An arginine on a strand of the target, held between two binder aspartates in the starting model, was the most distinctive residue of this largely hydrophobic site. The target was probable serine/threonine-protein kinase 2 from Autographa californica nuclear polyhedrosis virus, and the design was a 91-residue minibinder.

Target sequence: MKPEQLVYLNPRQHRIYIASPLNEYMLSDYLKQRNLQTFAKTNIKVPADFGFYISKFVDLVSAVKAIHSVNIVHHNINPEDIFMTGPDFDLYVGGMFGSLYKTFIKNNPQNITLYAAPEQIKKVYTPKNDMYSLGIVLFELIMPFKTALERETTLTNFRNNVQQMPASLSQGHPKLTEIVCKLIQHDYSQRPDAEWLLKEMEQLLLEYTTCSKKL

Starting binder: MRFYVMDLNEDPDVKVTSEIAKQWYETLKKLADDLGMLVLPDENPDQMKVLDEADDDISDDELDQKISDVMIKFVPPGLEVDKKVYKISPN

Every structure here was computed, and the effect of each change was inferred from the modelled interface, never measured.

The arginine was target Arg15, paired with binder Asp7 and Asp64. The binder's first strand made backbone hydrogen bonds with target Ile16, Ile18 and Ser20, and its second with target Gln5 and Val7. Its first helix lay across target Val70, Phe97, Leu100 and Phe104. Each mutant was built on the running best, initially this starting design, and compared with it.

F3V/Y4D/L28M/V39Y appeared detrimental to predicted binding. On the binder's first strand, Val3 still touched target Ala19 and Asp4 kept the backbone bond to target Ile18. Binder Met28 retained the helix contacts with target Phe97 and Leu100, while binder Tyr39 gained backbone bonds to target Gln5 and Val7. Aspartate generally suits strands poorly, which may have mattered, but no change was isolated.

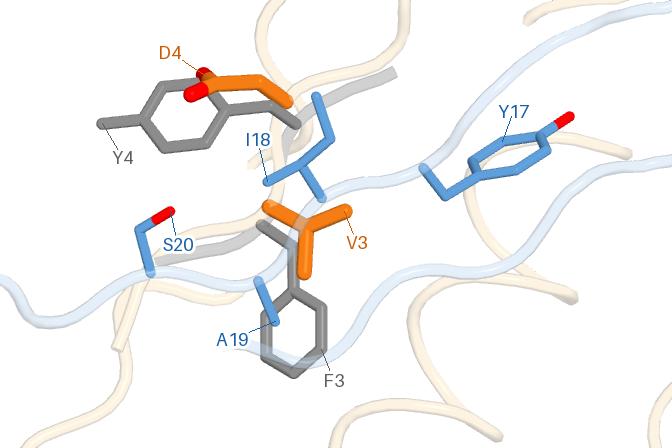
Y4D and F3V beside target Tyr17, Ile18, Ala19 and Ser20, with old side chains gray, new ones orange and target residues blue. In every panel, a dashed line is a polar contact in that particular model; the text follows the consensus of the predictions, so the two can differ.

The A21M/D52T mutant was expected to bind more weakly than the running best, though with some doubt. In the binder's first helix, Met21 reached target Leu9, Pro11 and His14, a patch alanine had only grazed. In its second helix, Thr52 stayed against target Arg12 but lacked aspartate's salt bridge. Losing the charge pair may have outweighed the added packing.

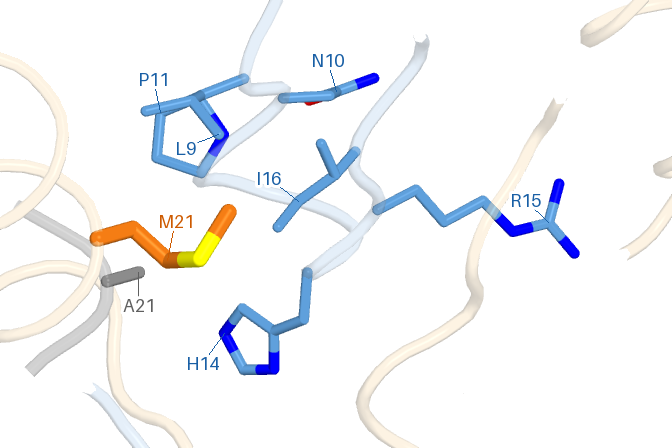
A21M beside target Leu9, Pro11 and His14.

Predicted affinity following D11G/M37N turned out far lower. Binder Asp11 had formed a salt bridge from a loop to target Lys106, and binder Met37 had rested on target Val7 and Phe97. The mutant could not be placed reliably, so its contacts were unknown. Either a looser loop without its charge or a polar amide facing hydrophobic residues could have been responsible.

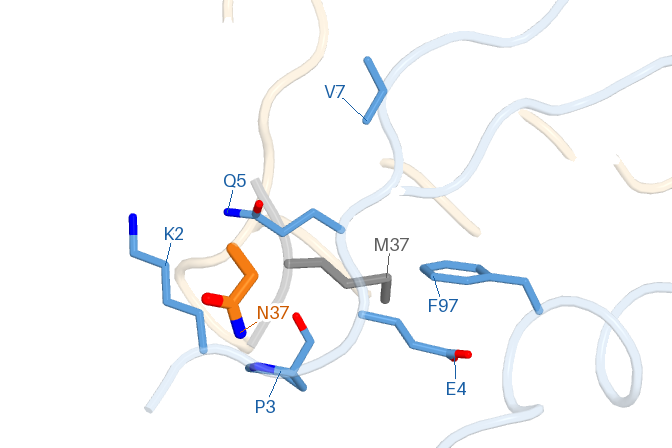
M37N with target Gln5, Val7 and Phe97.

When V5W/K30W was assessed, it was predicted to bind much less strongly than the running best. Binder Trp5 lay against target Arg15 and Tyr17 as valine had, but nearby binder Asp7 lost its salt bridge to that arginine, suggesting crowding on the strand. Binder Trp30 hardly reached target Val70, which lysine had contacted from the first helix.

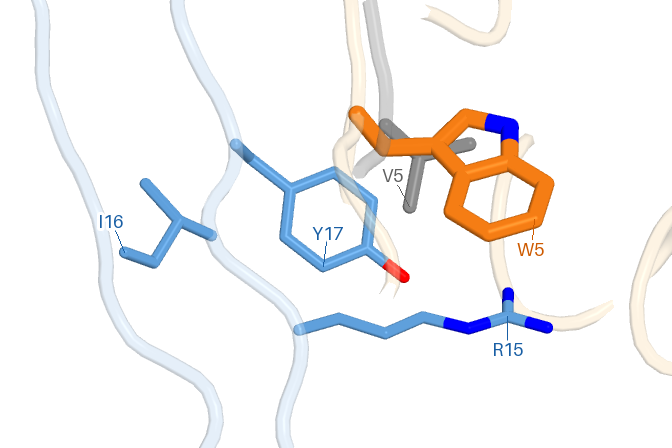
V5W beside target Arg15, Ile16 and Tyr17.

For A32G/L40H/Q47F/L63F, the prediction against the target was unfavorable. Binder His40 kept the loop's backbone bond to target Val7 but gave up leucine's packing against target Tyr8. Binder Phe47 touched that tyrosine as glutamine had, and binder Phe63 settled against target Gln13. Binder position 32 had no lasting contact either way, though glycine could have weakened the first helix.

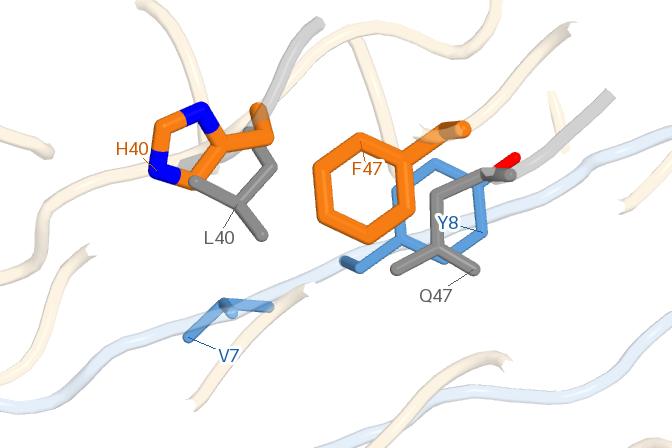
L40H and Q47F beside target Val7 and Tyr8.

M37I/Q47F appeared beneficial to predicted binding, and both changes were carried forward. On the binder's second strand, Ile37 kept target Val7 but no longer reached target Phe97. In its second helix, Phe47 replaced glutamine against target Tyr8, and elsewhere binder Asp60 met target Arg15. A strand-favoring isoleucine or ring-to-ring packing may have helped, although Q47F had also been part of the previous, weaker mutant.

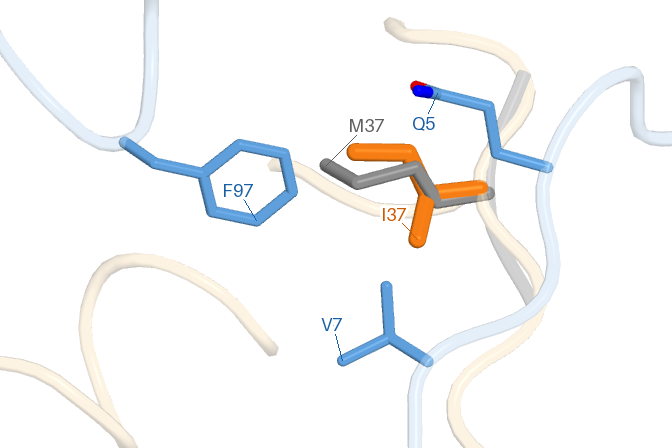
M37I with target Gln5, Val7 and Phe97.

Compared with this new running best, M1F/Y25V was expected to bind more weakly. At the binder's N-terminus, Phe1 added target Leu6 and Pro21 to methionine's contacts, while binder Val25 touched target Leu9 as tyrosine had. However, binder Gly36 lost its backbone bond to target Glu4. That loss, or valine's modest helix propensity, may have outweighed the broader terminal contact.

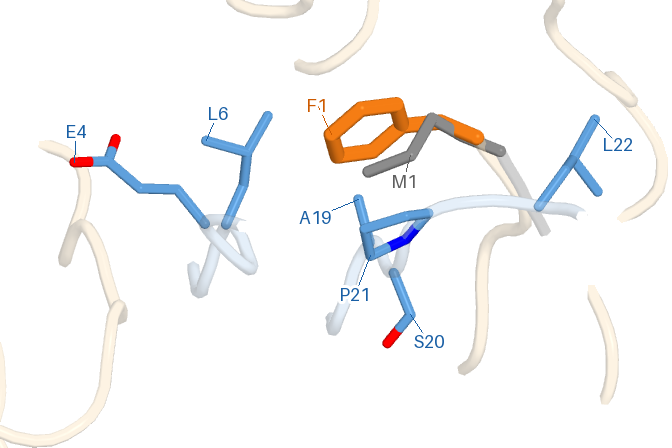
M1F beside target Leu6, Ala19, Ser20 and Pro21.

Computed affinity after S18Q/P90M came out slightly lower. Binder Gln18, like serine, only brushed target His14. Near the binder's C-terminus, Met90 kept target Tyr101 and added target Gly98. Those local contacts did not explain the dip, though the binder's first helix lost some packing against target Ala63 and Ala66.

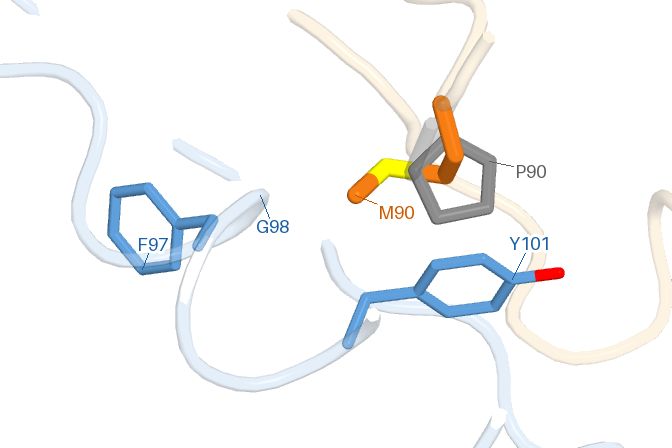
P90M beside target Phe97, Gly98 and Tyr101.

On assessment, D42M/D64W was modelled as binding less strongly than the running best. Binder Met42 kept the loop's backbone bond to target Tyr8 and added packing against target Leu9 and Pro11. In the binder's third helix, Trp64 still touched target Tyr17 but lost aspartate's hydrogen bond to it and the salt bridge to target Arg15. Binder Asp7 also released that arginine, so the loss of this polar network was a plausible cause.

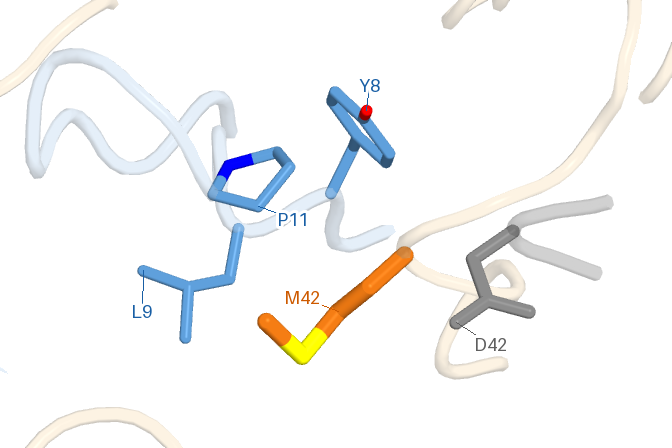
D42M beside target Tyr8, Leu9 and Pro11.

The computed effect of G36K/L38M/I67W/V81D on target binding was unfavorable. Binder Lys36 kept glycine's backbone bonds and added packing against target Glu4 and Tyr92, while binder Met38 and Trp67 preserved their predecessors' contacts. Binder Asp81 brought a charge against hydrophobic target Leu22, which valine had scarcely reached. That mismatch may have contributed, as may binder Leu35 parting from target Ala63 and Ile67.

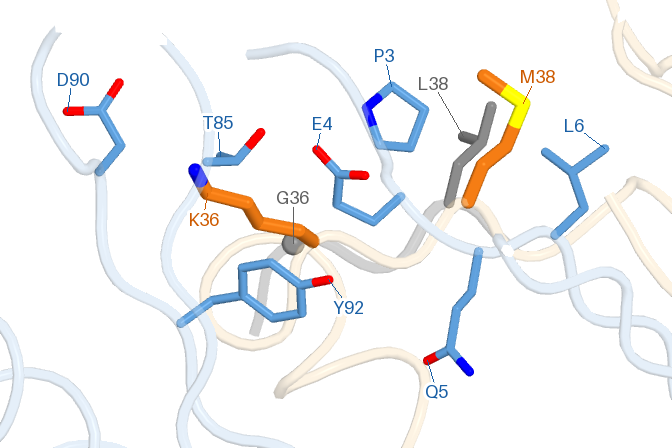
G36K and L38M with target Pro3, Glu4, Gln5, Leu6 and Tyr92.

L51I/P90V looked detrimental to binding in the prediction. From the binder's second helix, Leu51 had covered target Asn10, Pro11 and Arg12, with a backbone hydrogen bond to the last. Isoleucine instead met target Tyr8, Asn10 and Gln13 and lost that bond, suggesting that side-chain shape mattered here. Binder Val90 simply kept proline's contact with target Tyr101.

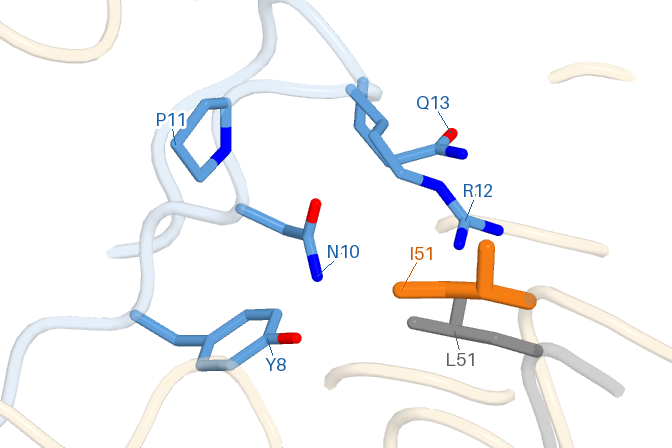
L51I with target Tyr8, Asn10, Pro11, Arg12 and Gln13.

The E10D/T17D/W24M/P41N mutant was expected to bind about as tightly as the running best and was not kept. The binder's three loop changes made little or no target contact before or after. In its first helix, Met24 retained target Leu100 and Phe104, gave up tryptophan's reach to target Ile16 and Phe97, and touched target Ile105. The large ring seemed dispensable in this combination.

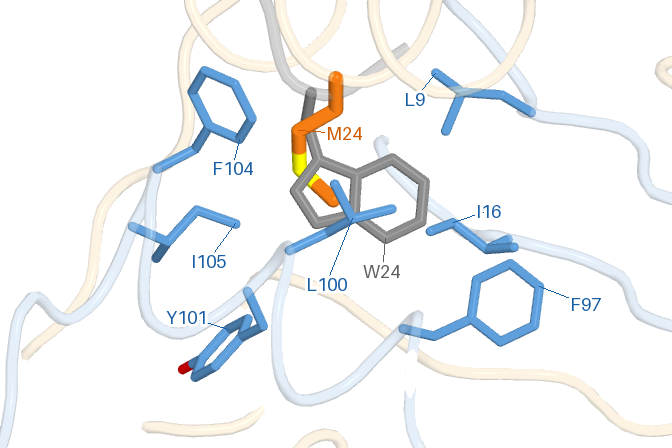
W24M among target Ile16, Phe97, Leu100, Phe104 and Ile105.

Modelled affinity following F3L/F47E turned out far lower. Binder Leu3 still touched target Ala19, but binder Glu47 lost phenylalanine's contact with target Tyr8, and the whole binder shifted. A carboxylate may have been poorly suited beside that ring. However, both mutants that replaced binder Phe3 fared worse, so the strand change could not be excluded.

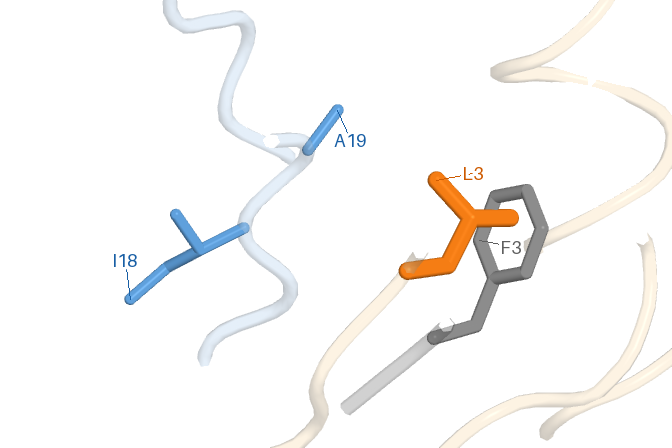
F3L beside target Ile18 and Ala19.

Assessed against the target, S18D/W24M/I37M/F47Q was predicted to bind slightly more strongly and became the running best. Binder Asp18 formed a hydrogen bond to target His14, which serine had only skimmed, and binder Met24 held target Leu100 and Phe104, a smaller patch than tryptophan's. The other two changes restored starting residues: binder Met37 regained target Phe97, while binder Gln47 left target Tyr8. The new hydrogen bond may have helped, but it was not tested alone.

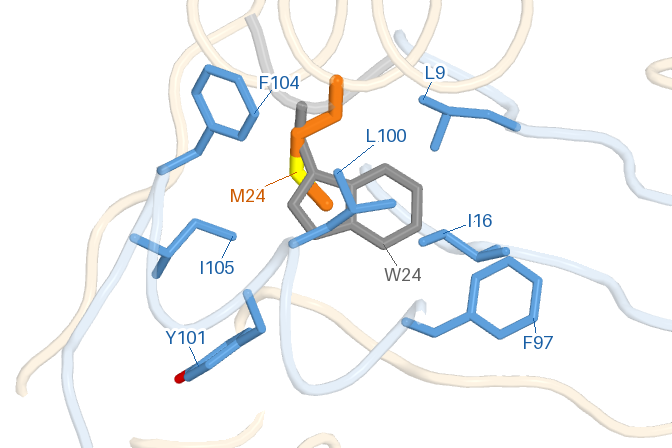
W24M with target Phe97, Leu100 and Phe104.

For M6I/Y25F, the prediction was essentially no effect on target binding, and neither change was retained. Binder Ile6 kept methionine's backbone bond to target Ile16 and its contact with target Phe97, adding target Ile18. Binder Phe25 spread from target Leu9 onto Asn10, Pro11 and Ile16. Both positions seemed to tolerate conservative replacements, but the extra contacts brought no evident gain.

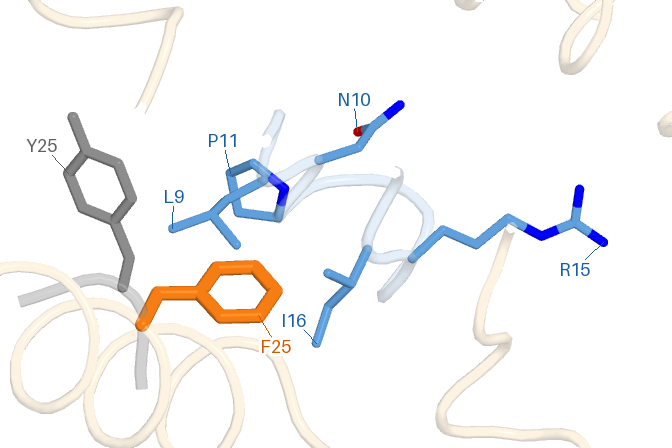
Y25F beside target Leu9, Asn10, Pro11 and Ile16.

D34N/N91R appeared to harm predicted binding. Binder Asn34 sat against target Ala66 just as aspartate had, and the binder's last residue exchanged a hydrogen bond to target Pro109 for one to target Lys102. Both changes made the binder more positive, and its Leu8 lost contact with target Ile105, but the contacts offered no clear cause.

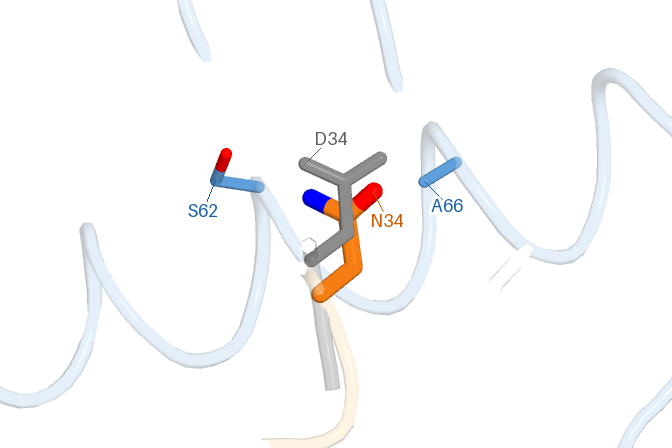
D34N beside target Ser62 and Ala66.

Relative to the running best, D11W/L38H/P90F/N91W was expected to bind far more weakly. No dependable bound arrangement emerged. Previously, binder Asp11 had paired with target Lys106, binder Leu38 had covered target Pro3 and Leu6, and the binder's tail had met target Tyr101 and Pro109. Both mutants lacking binder Asp11 ended this way, which suggested that its salt bridge mattered, although both also put a polar residue in the second strand.

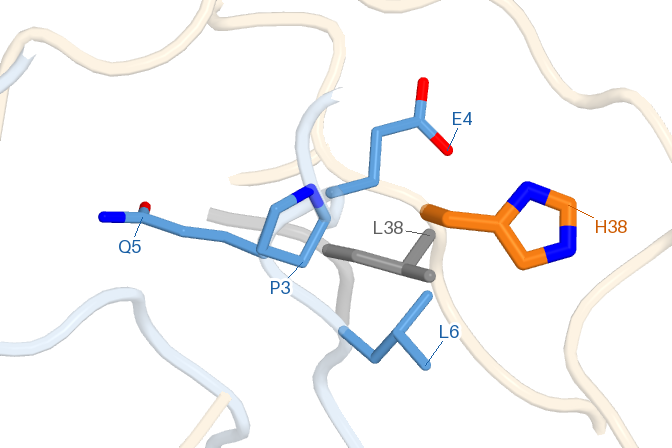
L38H with target Pro3, Glu4, Gln5 and Leu6.

Predicted affinity following A21L/P90I turned out slightly higher, and both changes were kept. Binder Leu21 covered target Leu9, Pro11 and His14, where alanine had touched only the histidine. Binder Ile90 extended proline's contact with target Tyr101 to target Phe97 and Gly98. Better hydrophobic coverage may have offset binder Asp18 losing its hydrogen bond to target His14. Other hydrophobic replacements at both positions had occurred in weaker mutants, so exact shape or the accompanying changes probably mattered.

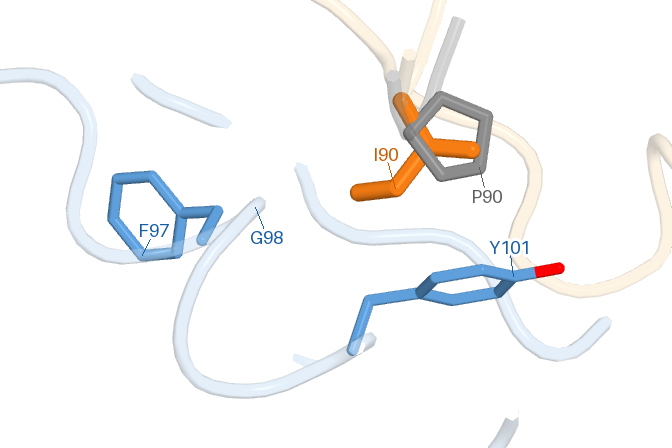
P90I beside target Phe97, Gly98 and Tyr101.

That mutant was the best design overall. It differed from the start by S18D/A21L/W24M/P90I, ranked far above it in predicted binding, and had a confidently modelled interface.

Final binder: MRFYVMDLNEDPDVKVTDEILKQMYETLKKLADDLGMLVLPDENPDQMKVLDEADDDISDDELDQKISDVMIKFVPPGLEVDKKVYKISIN

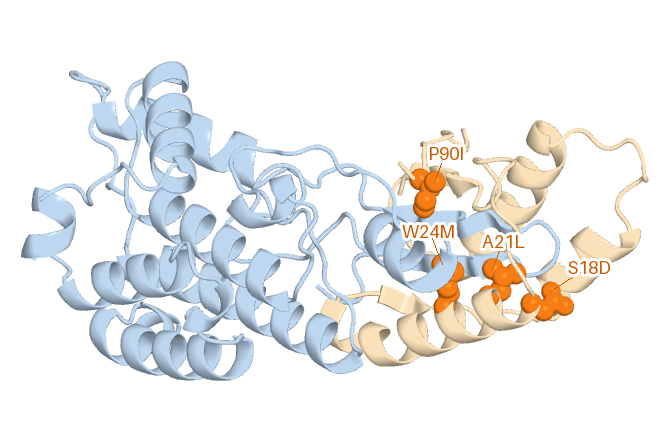
The final complex, with the target pale blue, the binder pale orange and the S18D/A21L/W24M/P90I side chains as orange spheres.

Because changes always came in groups, the preferences at single positions remained inferences. The predictions favored a binder that paired both strands with the target's backbone, with Phe3 and a compact Val5 on the first and hydrophobic side chains at 37 and 38 on the second. They also favored acidic partners for the target's basic residues: binder Asp7, Asp60 and Asp64 around target Arg15, binder Asp11 at target Lys106 and, less certainly, binder Asp52 at target Arg12.

For hydrophobic coverage, the favored combination put binder Leu21 against target Leu9 and Pro11, binder Met24 against target Phe104, and binder Leu28 and Ile90 against target Phe97, with leucine retained at binder positions 40 and 51. The predictions went against mutants that removed salt-bridging aspartates, put tryptophan near target Arg15, placed glutamate at binder position 47, or swapped the strands' hydrophobic side chains for polar ones.